Nanobody mutations against Caenorhabditis elegans RGS-2

This site on RGS-2, a regulator of G-protein signaling, posed a mixed chemical problem. Its helices presented aromatic and aliphatic side chains among threonines and lysines, while the flanking loops offered prolines and exposed backbone. A binder had to cover the nonpolar surface without leaving buried polar groups short of hydrogen bonds. All structures and binding effects described here came from computation, not measurement.

Target sequence: MRLLTCDCTFMGQKHSGSVSVEKKNQENDGPPTYEIVFGWSQSFENLMKHRAGQKYFAEFLKGEYSDENILFWQACEELKREKNAEKIEEKARIIYEDFISILSPKEVSLDSRVREIVNTNMGRPSASTFDEAQNQIYTLMQRDSYPRFLASNIYKTVMGTFGIKEEAV

Starting nanobody: EVQLVESGGGLVQPGRSLTLSCAASGFGSGMPYVGWYRQAPGKQRELVAAIIFGLEILADSVKGRFTISRDNAKNSIYLQMNSLRPEDTALYYCARFILDEDGEITRVWGQGTQVTVSS

Structure prediction before any mutation:
């Protein structure tokens, strides 16, 4: 079983058509600031587009023994960035074995209709093989895990570092 | 009990660099929350940088100029300060964060090290 780490920016749709000189450096990569961390509470999209946001959210999900969802989502994002047809097929097979197979210990929960779509797409894998499944898992995380993350000690600690309550030594 | 001792402060000219060090005793593998704060005259203490679960957090005002790091073997945390400006003048404190059972943060402070940036 193989865990895929995402070295992507949440703004991956900006890769098409032109070179973006600063897509990685200004909004979605590097150490987050107060406004970025506060923005994570404003929408799940804000949390998931930032690399540190994904890492803190993944840390939260590990503590709940449910990090397969974000690992799957990240693997799908990496697949979308792959341009080599042989590598696309290889990565799609690994994603399927790691997250879709009912025998996998990291199987994500998909309804039967979405699972059937994935199974059909595996006949001719592409960068979009898992789009429907990825969207279902994204929505699941947004509705279920995200509110608990915002209430978690992880998010409270990160936000709390910016707030000041004077403490004696 | 964690004890924190800051060093490395001083008087420097604008545009120069300094490295602050914080030596800690009592750092254990279960204490992942460390940071640097600063307090300018007449202002409240503010976050400069922190490491939370191994990930860096920075204040907007120092992004791109300051870097925090941690050396667990030496029980030390560092603040590399580049491109210093007069508004960086402050007493700099090392901090260790403690979460209580209710999730509230308590900070254990060092005594501070003065950084003065002046031409």
């Amino acid at each position: 079983m193989r865990l895929l780490t995402c070295d992507c920016t949440f703004m991956g749709q900006k890769h098409s058509g032109s070179v973006s000189v600063e897509k990685k450096n200004q909004e979605n990569d590097g150490p987050p600031t107060y406004e970025i961390v506060f923005g994570w509470s404003q929408s799940f999209e804000n949390l998931m587009k930032h690399r540190a946001g994904q890492k803190y959210f993944a840390e939260f999900l590990k503590g709940e023994y449910s990090d397969e969802n974000i690992l799957f989502w990240q693997a799908c994002e990496e697949l979308k960035r792959e341009k080599n047809a042989e590598k696309i097929e290889e990565k799609a097979r690994i994603i399927y074995e790691d997250f879709i197979s009912i025998l996998s210990p990291k199987e994500v929960s998909l309804d039967s209709r979405v699972r059937e779509i994935v199974n059909t797409n595996m006949g001719r894998p592409s960068a979009s093989t898992f789009d429907e499944a990825q969207n279902q898992i994204y929505t699941l995380m947004q509705r279920d895990s995200y509110p608990r993350f915002l209430a978690s000690n992880i998010y409270k600690t990160v936000m709390g570092t910016f707030g000041i309550k004077e403490e004696a030594v | 009990e964690v004890q924190l001792v800051e060093s490395g402060g001083g008087l420097v000219q604008p545009g120069r660099s300094l490295t602050l060090s914080c030596a800690a005793s009592g750092f254990g593998s279960g204490m992942p929350y460390v940071g640097w704060y600063r307090q300018a005259p007449g202002k409240q203490r503010e976050l400069v940088a922190a490491i939370i679960f191994g990930l860096e957090i920075l204040a907007d005002s120092v992004k791109g100029r300051f870097t925090i790091s941690r050396d667990n073997a030496k029980n030390s945390i560092y603040l590399q300060m580049n491109s210093l400006r007069p508004e960086d003048t402050a007493l700099y404190y090392c901090a260790r964060f403690i979460l209580d059972e209710d999730g509230e943060i308590t900070r254990v402070w060092g005594q501070g090290t003065q950084v003065t940036v002046s031409s």

Residues are numbered sequentially along each chain, not by an antibody scheme. In the starting model, the binder's CDR2 lay against target P31, P32, Y56 and the helix running from N153 to F162. CDR3 and several framework residues met that helix and the loop after it. Each variant was compared with the parent sequence, meaning the best design up to that point.

1. For I57L, D100L and I105V together, predicted binding was steady. In CDR2, leucine 57 kept the isoleucine's contacts with target V158 and F162 and also reached P32, Y56 and T161. In CDR3, the smaller valine still covered target T157 and G160, while position 100 had no lasting contact before or after. Binder L47 and I52 each gave up some packing, which may have offset the additions. The parent sequence was retained.

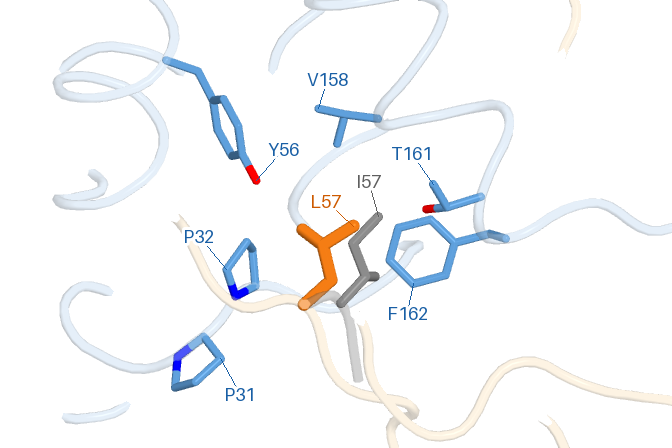
I57L with target P31, P32, Y56, V158, T161 and F162, showing the old side chain in gray, the new one in orange and target residues in blue. The close-ups each come from a single predicted structure, whose polar contacts are dashed; only those that persist from model to model count as bonds in the text.

2. Basically, F53K, L55M and I105A pushed computed binding slightly downward. Binder F53 had rested against target Y56, E59 and I154, but lysine kept only I154. Methionine 55 stayed on target K55 and Y56 and added a backbone hydrogen bond to the latter. Alanine 105 lost target T157 and G160 and merely grazed K165. Reduced nonpolar coverage plausibly explained the small decline, and the mutations were dropped.

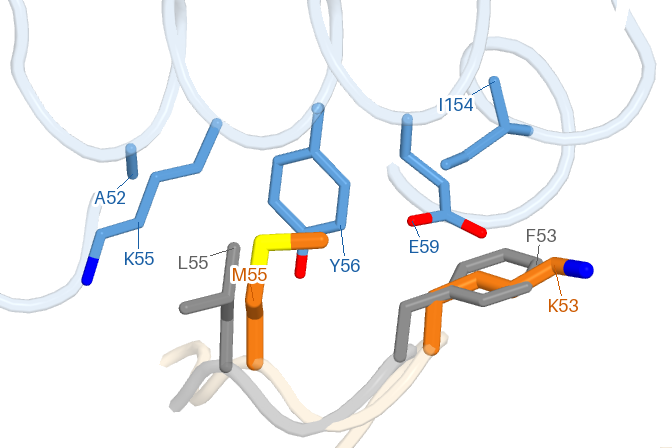
L55M and F53K beside target A52, K55, Y56, E59 and I154.

3. According to the structural model, F53L, I57L, L58Y and R107F greatly decreased binding. In the parent sequence, binder L58 lay on target P31 and paired its backbone with P32, while binder R107 hydrogen-bonded to the backbone of target G160 and G163. The variant could not be placed reliably, so the loss could not be traced to any contact or single mutation. It was discarded.

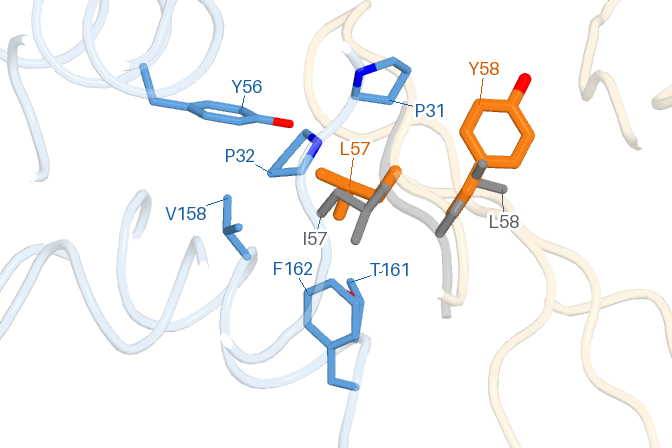
I57L and L58Y with target P31, P32, Y56, V158, T161 and F162.

4. With Y33R, F53L and L58Y, the binder was expected to bind less strongly. In CDR1, Y33 had only brushed target T157, whereas arginine lay against both T157 and M1. Leucine 53 kept target Y56 and I154 but exchanged E59 for L4, and tyrosine 58 preserved the contacts with target P31 and P32. These changes did not clearly explain the decline, and none of the mutations was kept.

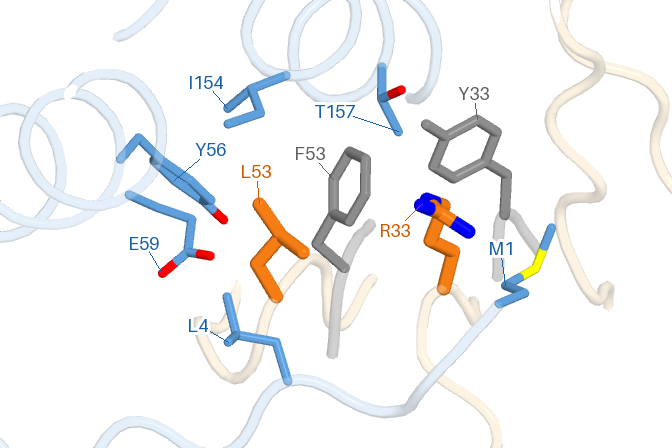
F53L and Y33R among target M1, L4, Y56, E59, I154 and T157.

5. For L58Y alone, predicted binding was much lower, and the parent sequence stood. The leucine's packing against target P31 and backbone bond to P32 gave way to a complex with no dependable arrangement. Tyrosine had made those same contacts in variant 4, so its cost probably depended on the surrounding binder sequence as well as on the size of the ring.

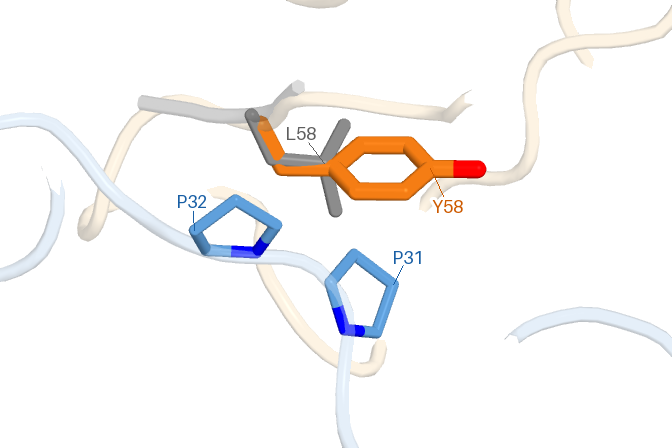
L58Y next to target P31 and P32.

6. In effect, E56L moved modelled binding neither up nor down. This CDR2 residue leaned on target P31 as either glutamate or leucine, which suggested that the contact needed no charge and gained little from extra hydrophobicity. The glutamate stayed.

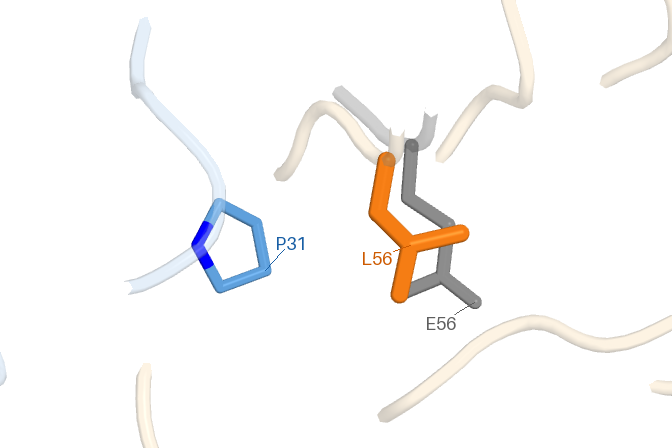
E56L beside target P31.

7. According to the model, A50L, E56Y and I57W decreased binding. Binder A50 had skimmed target T161, and leucine met F162 instead. The new tyrosine left target P31 for F10 and M11. Tryptophan 57 left target V158 and F162 for G30, P31, A52, K55 and Y56. The whole binder shifted, and its framework Y37 lost hold of target T161 and I164. The added CDR2 bulk may have been too much for the original fit, and it was not carried forward.

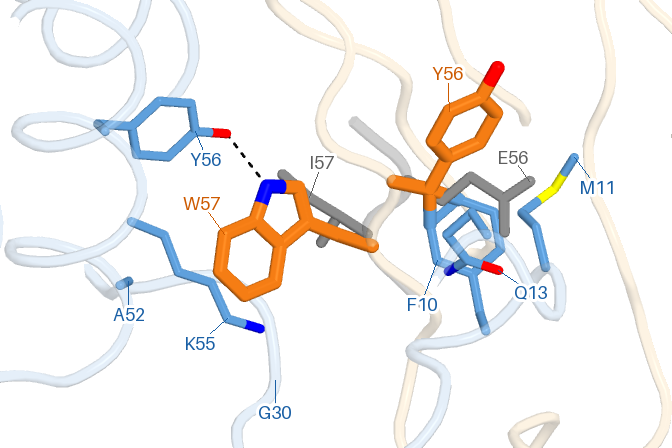
I57W and E56Y with target F10, M11, G30, A52, K55 and Y56, the old binder laid onto the new pose.

8. Carrying F53I, I57W, G103W and R107T, the binder was predicted to bind far less strongly. The mutations put tryptophans where binder I57 had met target V158 and F162 and where binder G103 had just reached target N153 and K156. They also removed the ring at 53 and the hydrogen-bonding arginine. Crowding was a possible cause, but no trustworthy structure emerged to confirm it. The set was dropped.

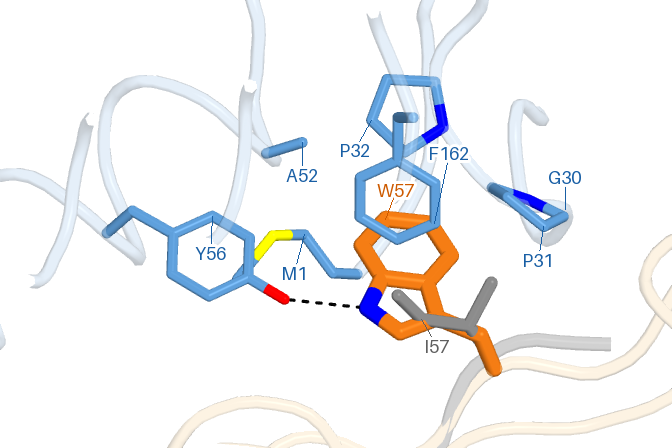
I57W with target G30, P31, P32, A52, Y56 and F162, the old binder superimposed on the new pose.

9. For F97I, computed binding was much higher. The CDR3 phenylalanine had pressed against target T161, which the isoleucine hardly reached. Meanwhile, binder I57 gained contacts with target P32 and T161. One reading was that removing the rigid ring let CDR2 settle more snugly, although the contact changes were modest for so large an effect. This variant became the parent sequence.

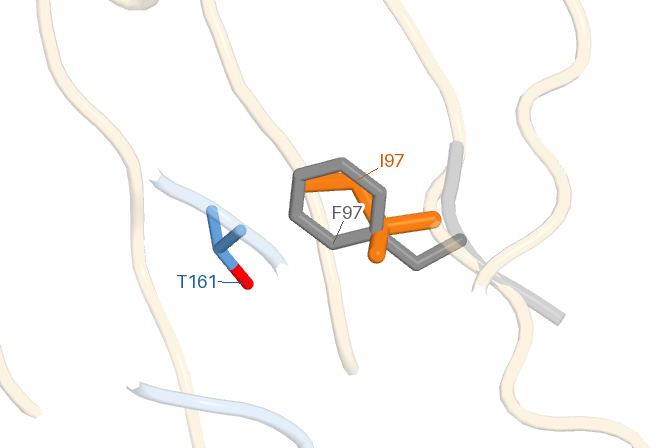
F97I beside target T161.

10. Taken together, I57F, L99Q and I105M pushed predicted binding sharply downward. Binder I57 had sat among target P32, V158, T161 and F162, with binder L99 on target N153 and binder I105 on target T157 and G160. A ring, a polar amide and a longer chain might each have disturbed that packing, but the variant's placement was too uncertain to tell. None was adopted.

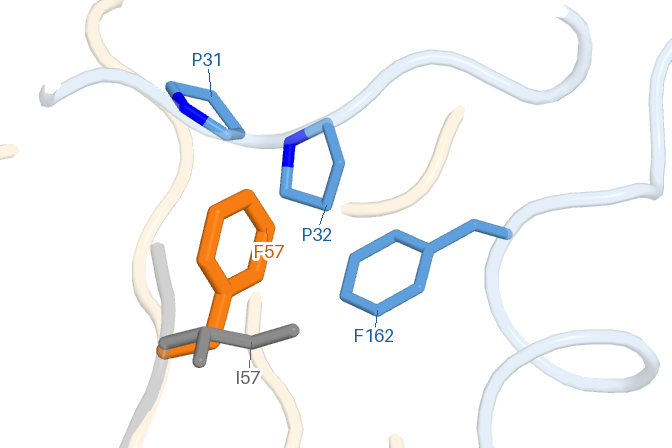
I57F with target P31, P32 and F162, the old binder overlaid on the new pose.

11. According to the structural model, I105Y alone greatly decreased binding, and it was set aside. The isoleucine had covered target T157 and G160, and no reliable binding mode remained with tyrosine. Glycine leaves a helix backbone open to close approach, so this spot probably suited a compact side chain better than a long phenol.

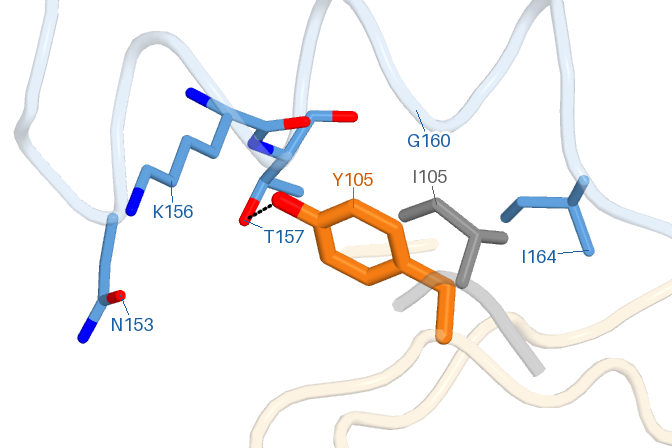
I105Y with target N153, K156, T157, G160 and I164, the old binder laid onto the new pose.

12. Once mutated by L55I, I57L and I105V, the binder was expected to bind more strongly. Isoleucine 55 stayed against target K55 and Y56, though without the leucine's backbone hydrogen bond. Leucine 57 added target Y56 to its neighbors, valine 105 kept target T157 and G160, and binder F53 regained target E59. I57L and I105V had brought no net gain in variant 1, so the benefit could have involved L55I, the F97I background or the absence of D100L. All three mutations entered the parent sequence.

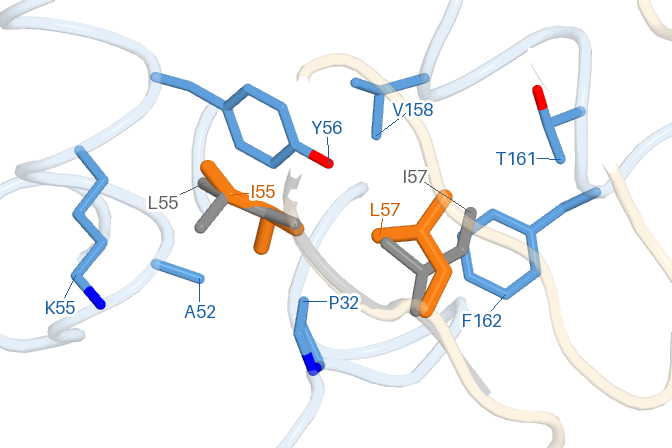
I57L and L55I among target P32, K55, Y56, V158, T161 and F162.

13. For I55M, E56K, L57V and R107I, modelled binding was much lower. The binder shifted, and its residues 55 and 56 picked up target L3. Valine 57 kept target P32 and F162 but lost Y56, V158 and T161. Binder R107 had hydrogen-bonded to the backbone of target G160, T161 and G163, whereas isoleucine made no persistent contact. Losses at both 57 and 107 likely loosened the hold on the helix end, and the variant was discarded.

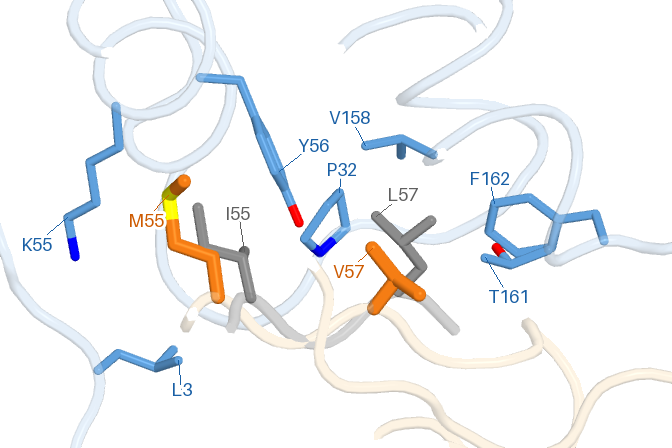
L57V and I55M with target L3, P32, K55, Y56, V158, T161 and F162.

14. Overall, I52N, F53W, E56Y and L99Q pushed computed binding downward. Asparagine 52 traded packing on target T157 and T161 for hydrogen bonds to Y56 and T161. Tryptophan 53 hydrogen-bonded to target E59 but left Y56 and I154. Glutamine 99 bonded to target N153 and T157, and the new tyrosine stayed on target P31. Since polar groups must shed water to pair, the added bonds may not have repaid the lost nonpolar packing. The parent sequence was unchanged.

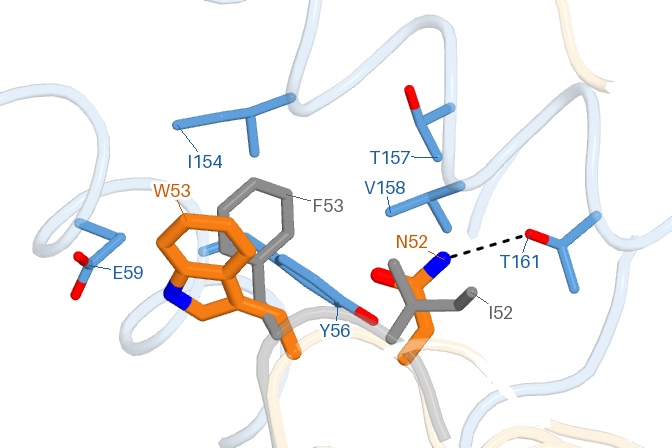
I52N and F53W beside target Y56, E59, I154, T157, V158 and T161.

15. According to the model, S29F, G30D, F53L and L58Y slightly increased binding. Neither CDR1 position, 29 or 30, held a steady contact before or after. Leucine 53 kept target Y56 and I154 but lost E59. Tyrosine 58 retained the packing on target P31 and the backbone bond to P32, while framework K63 gained packing and a hydrogen bond at target P31. The mutations acquired since variant 5, or the accompanying ones, may have accommodated the tyrosine. No single change could be credited, and all four were carried forward.

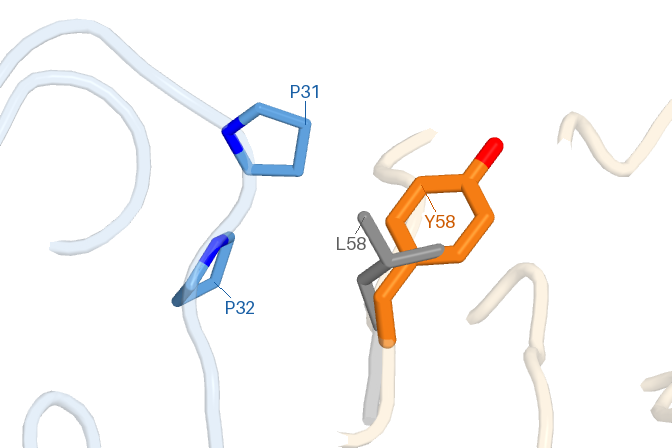
L58Y with target P31 and P32.

16. With Y33N, E104R and R107F, the binder was predicted to bind about as strongly. Asparagine 33 nearly lost the tyrosine's contact with target T157. The charge reversal at 104 swapped a salt bridge to target K165 for one to E167. Phenylalanine 107 gave up the arginine's hydrogen bonds and rested on target I164, as did framework R45. The new contacts may have balanced those lost, and the parent sequence was retained.

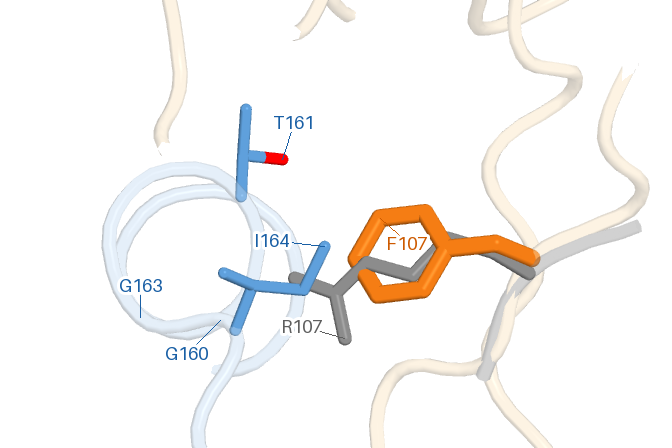
R107F near target G160, T161, G163 and I164.

The best design overall was variant 15: EVQLVESGGGLVQPGRSLTLSCAASGFGFDMPYVGWYRQAPGKQRELVAAIILGIELYADSVKGRFTISRDNAKNSIYLQMNSLRPEDTALYYCARIILDEDGEVTRVWGQGTQVTVSS

It carried S29F, G30D, F53L, L55I, I57L, L58Y, F97I and I105V. Its predicted binding was far better than that of the starting nanobody, and its interface was modelled with confidence.

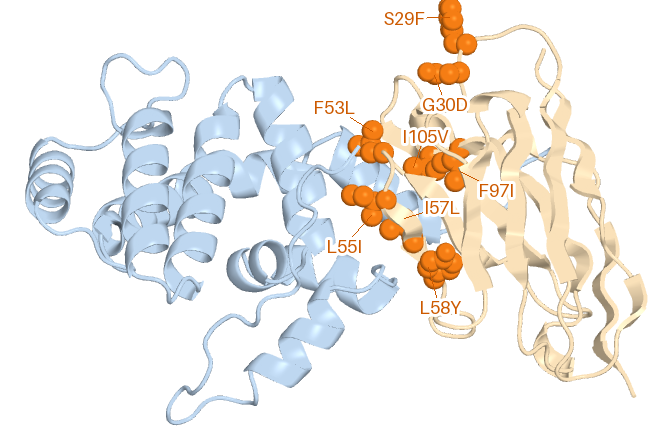
The whole final complex, with the target pale blue, the binder pale orange and side chains that differ from the start as orange spheres.

The predictions favored a binder with medium-sized aliphatic side chains at the center of the interface. In CDR2, I52, L53 and I55 surrounded target Y56, and L57 bridged target P32, V158, T161 and F162. In CDR3, isoleucine in place of phenylalanine at 97 was the only gain isolated to one mutation, and position 105 suited valine or isoleucine over target T157 and G160.

Around this core, the favored models hydrogen-bonded to the target backbone through binder Y37, K63, R107 and the main chain of residue 58. Tyrosine at 58 was acceptable only in some sequence contexts. Arginine was the safer choice at 107, though phenylalanine was tolerated in one combination. The predictions argued against tyrosine at 105 and, less directly because the mutations came in groups, against aromatic residues or valine at 57 and polar replacements at 52, 53 and 99.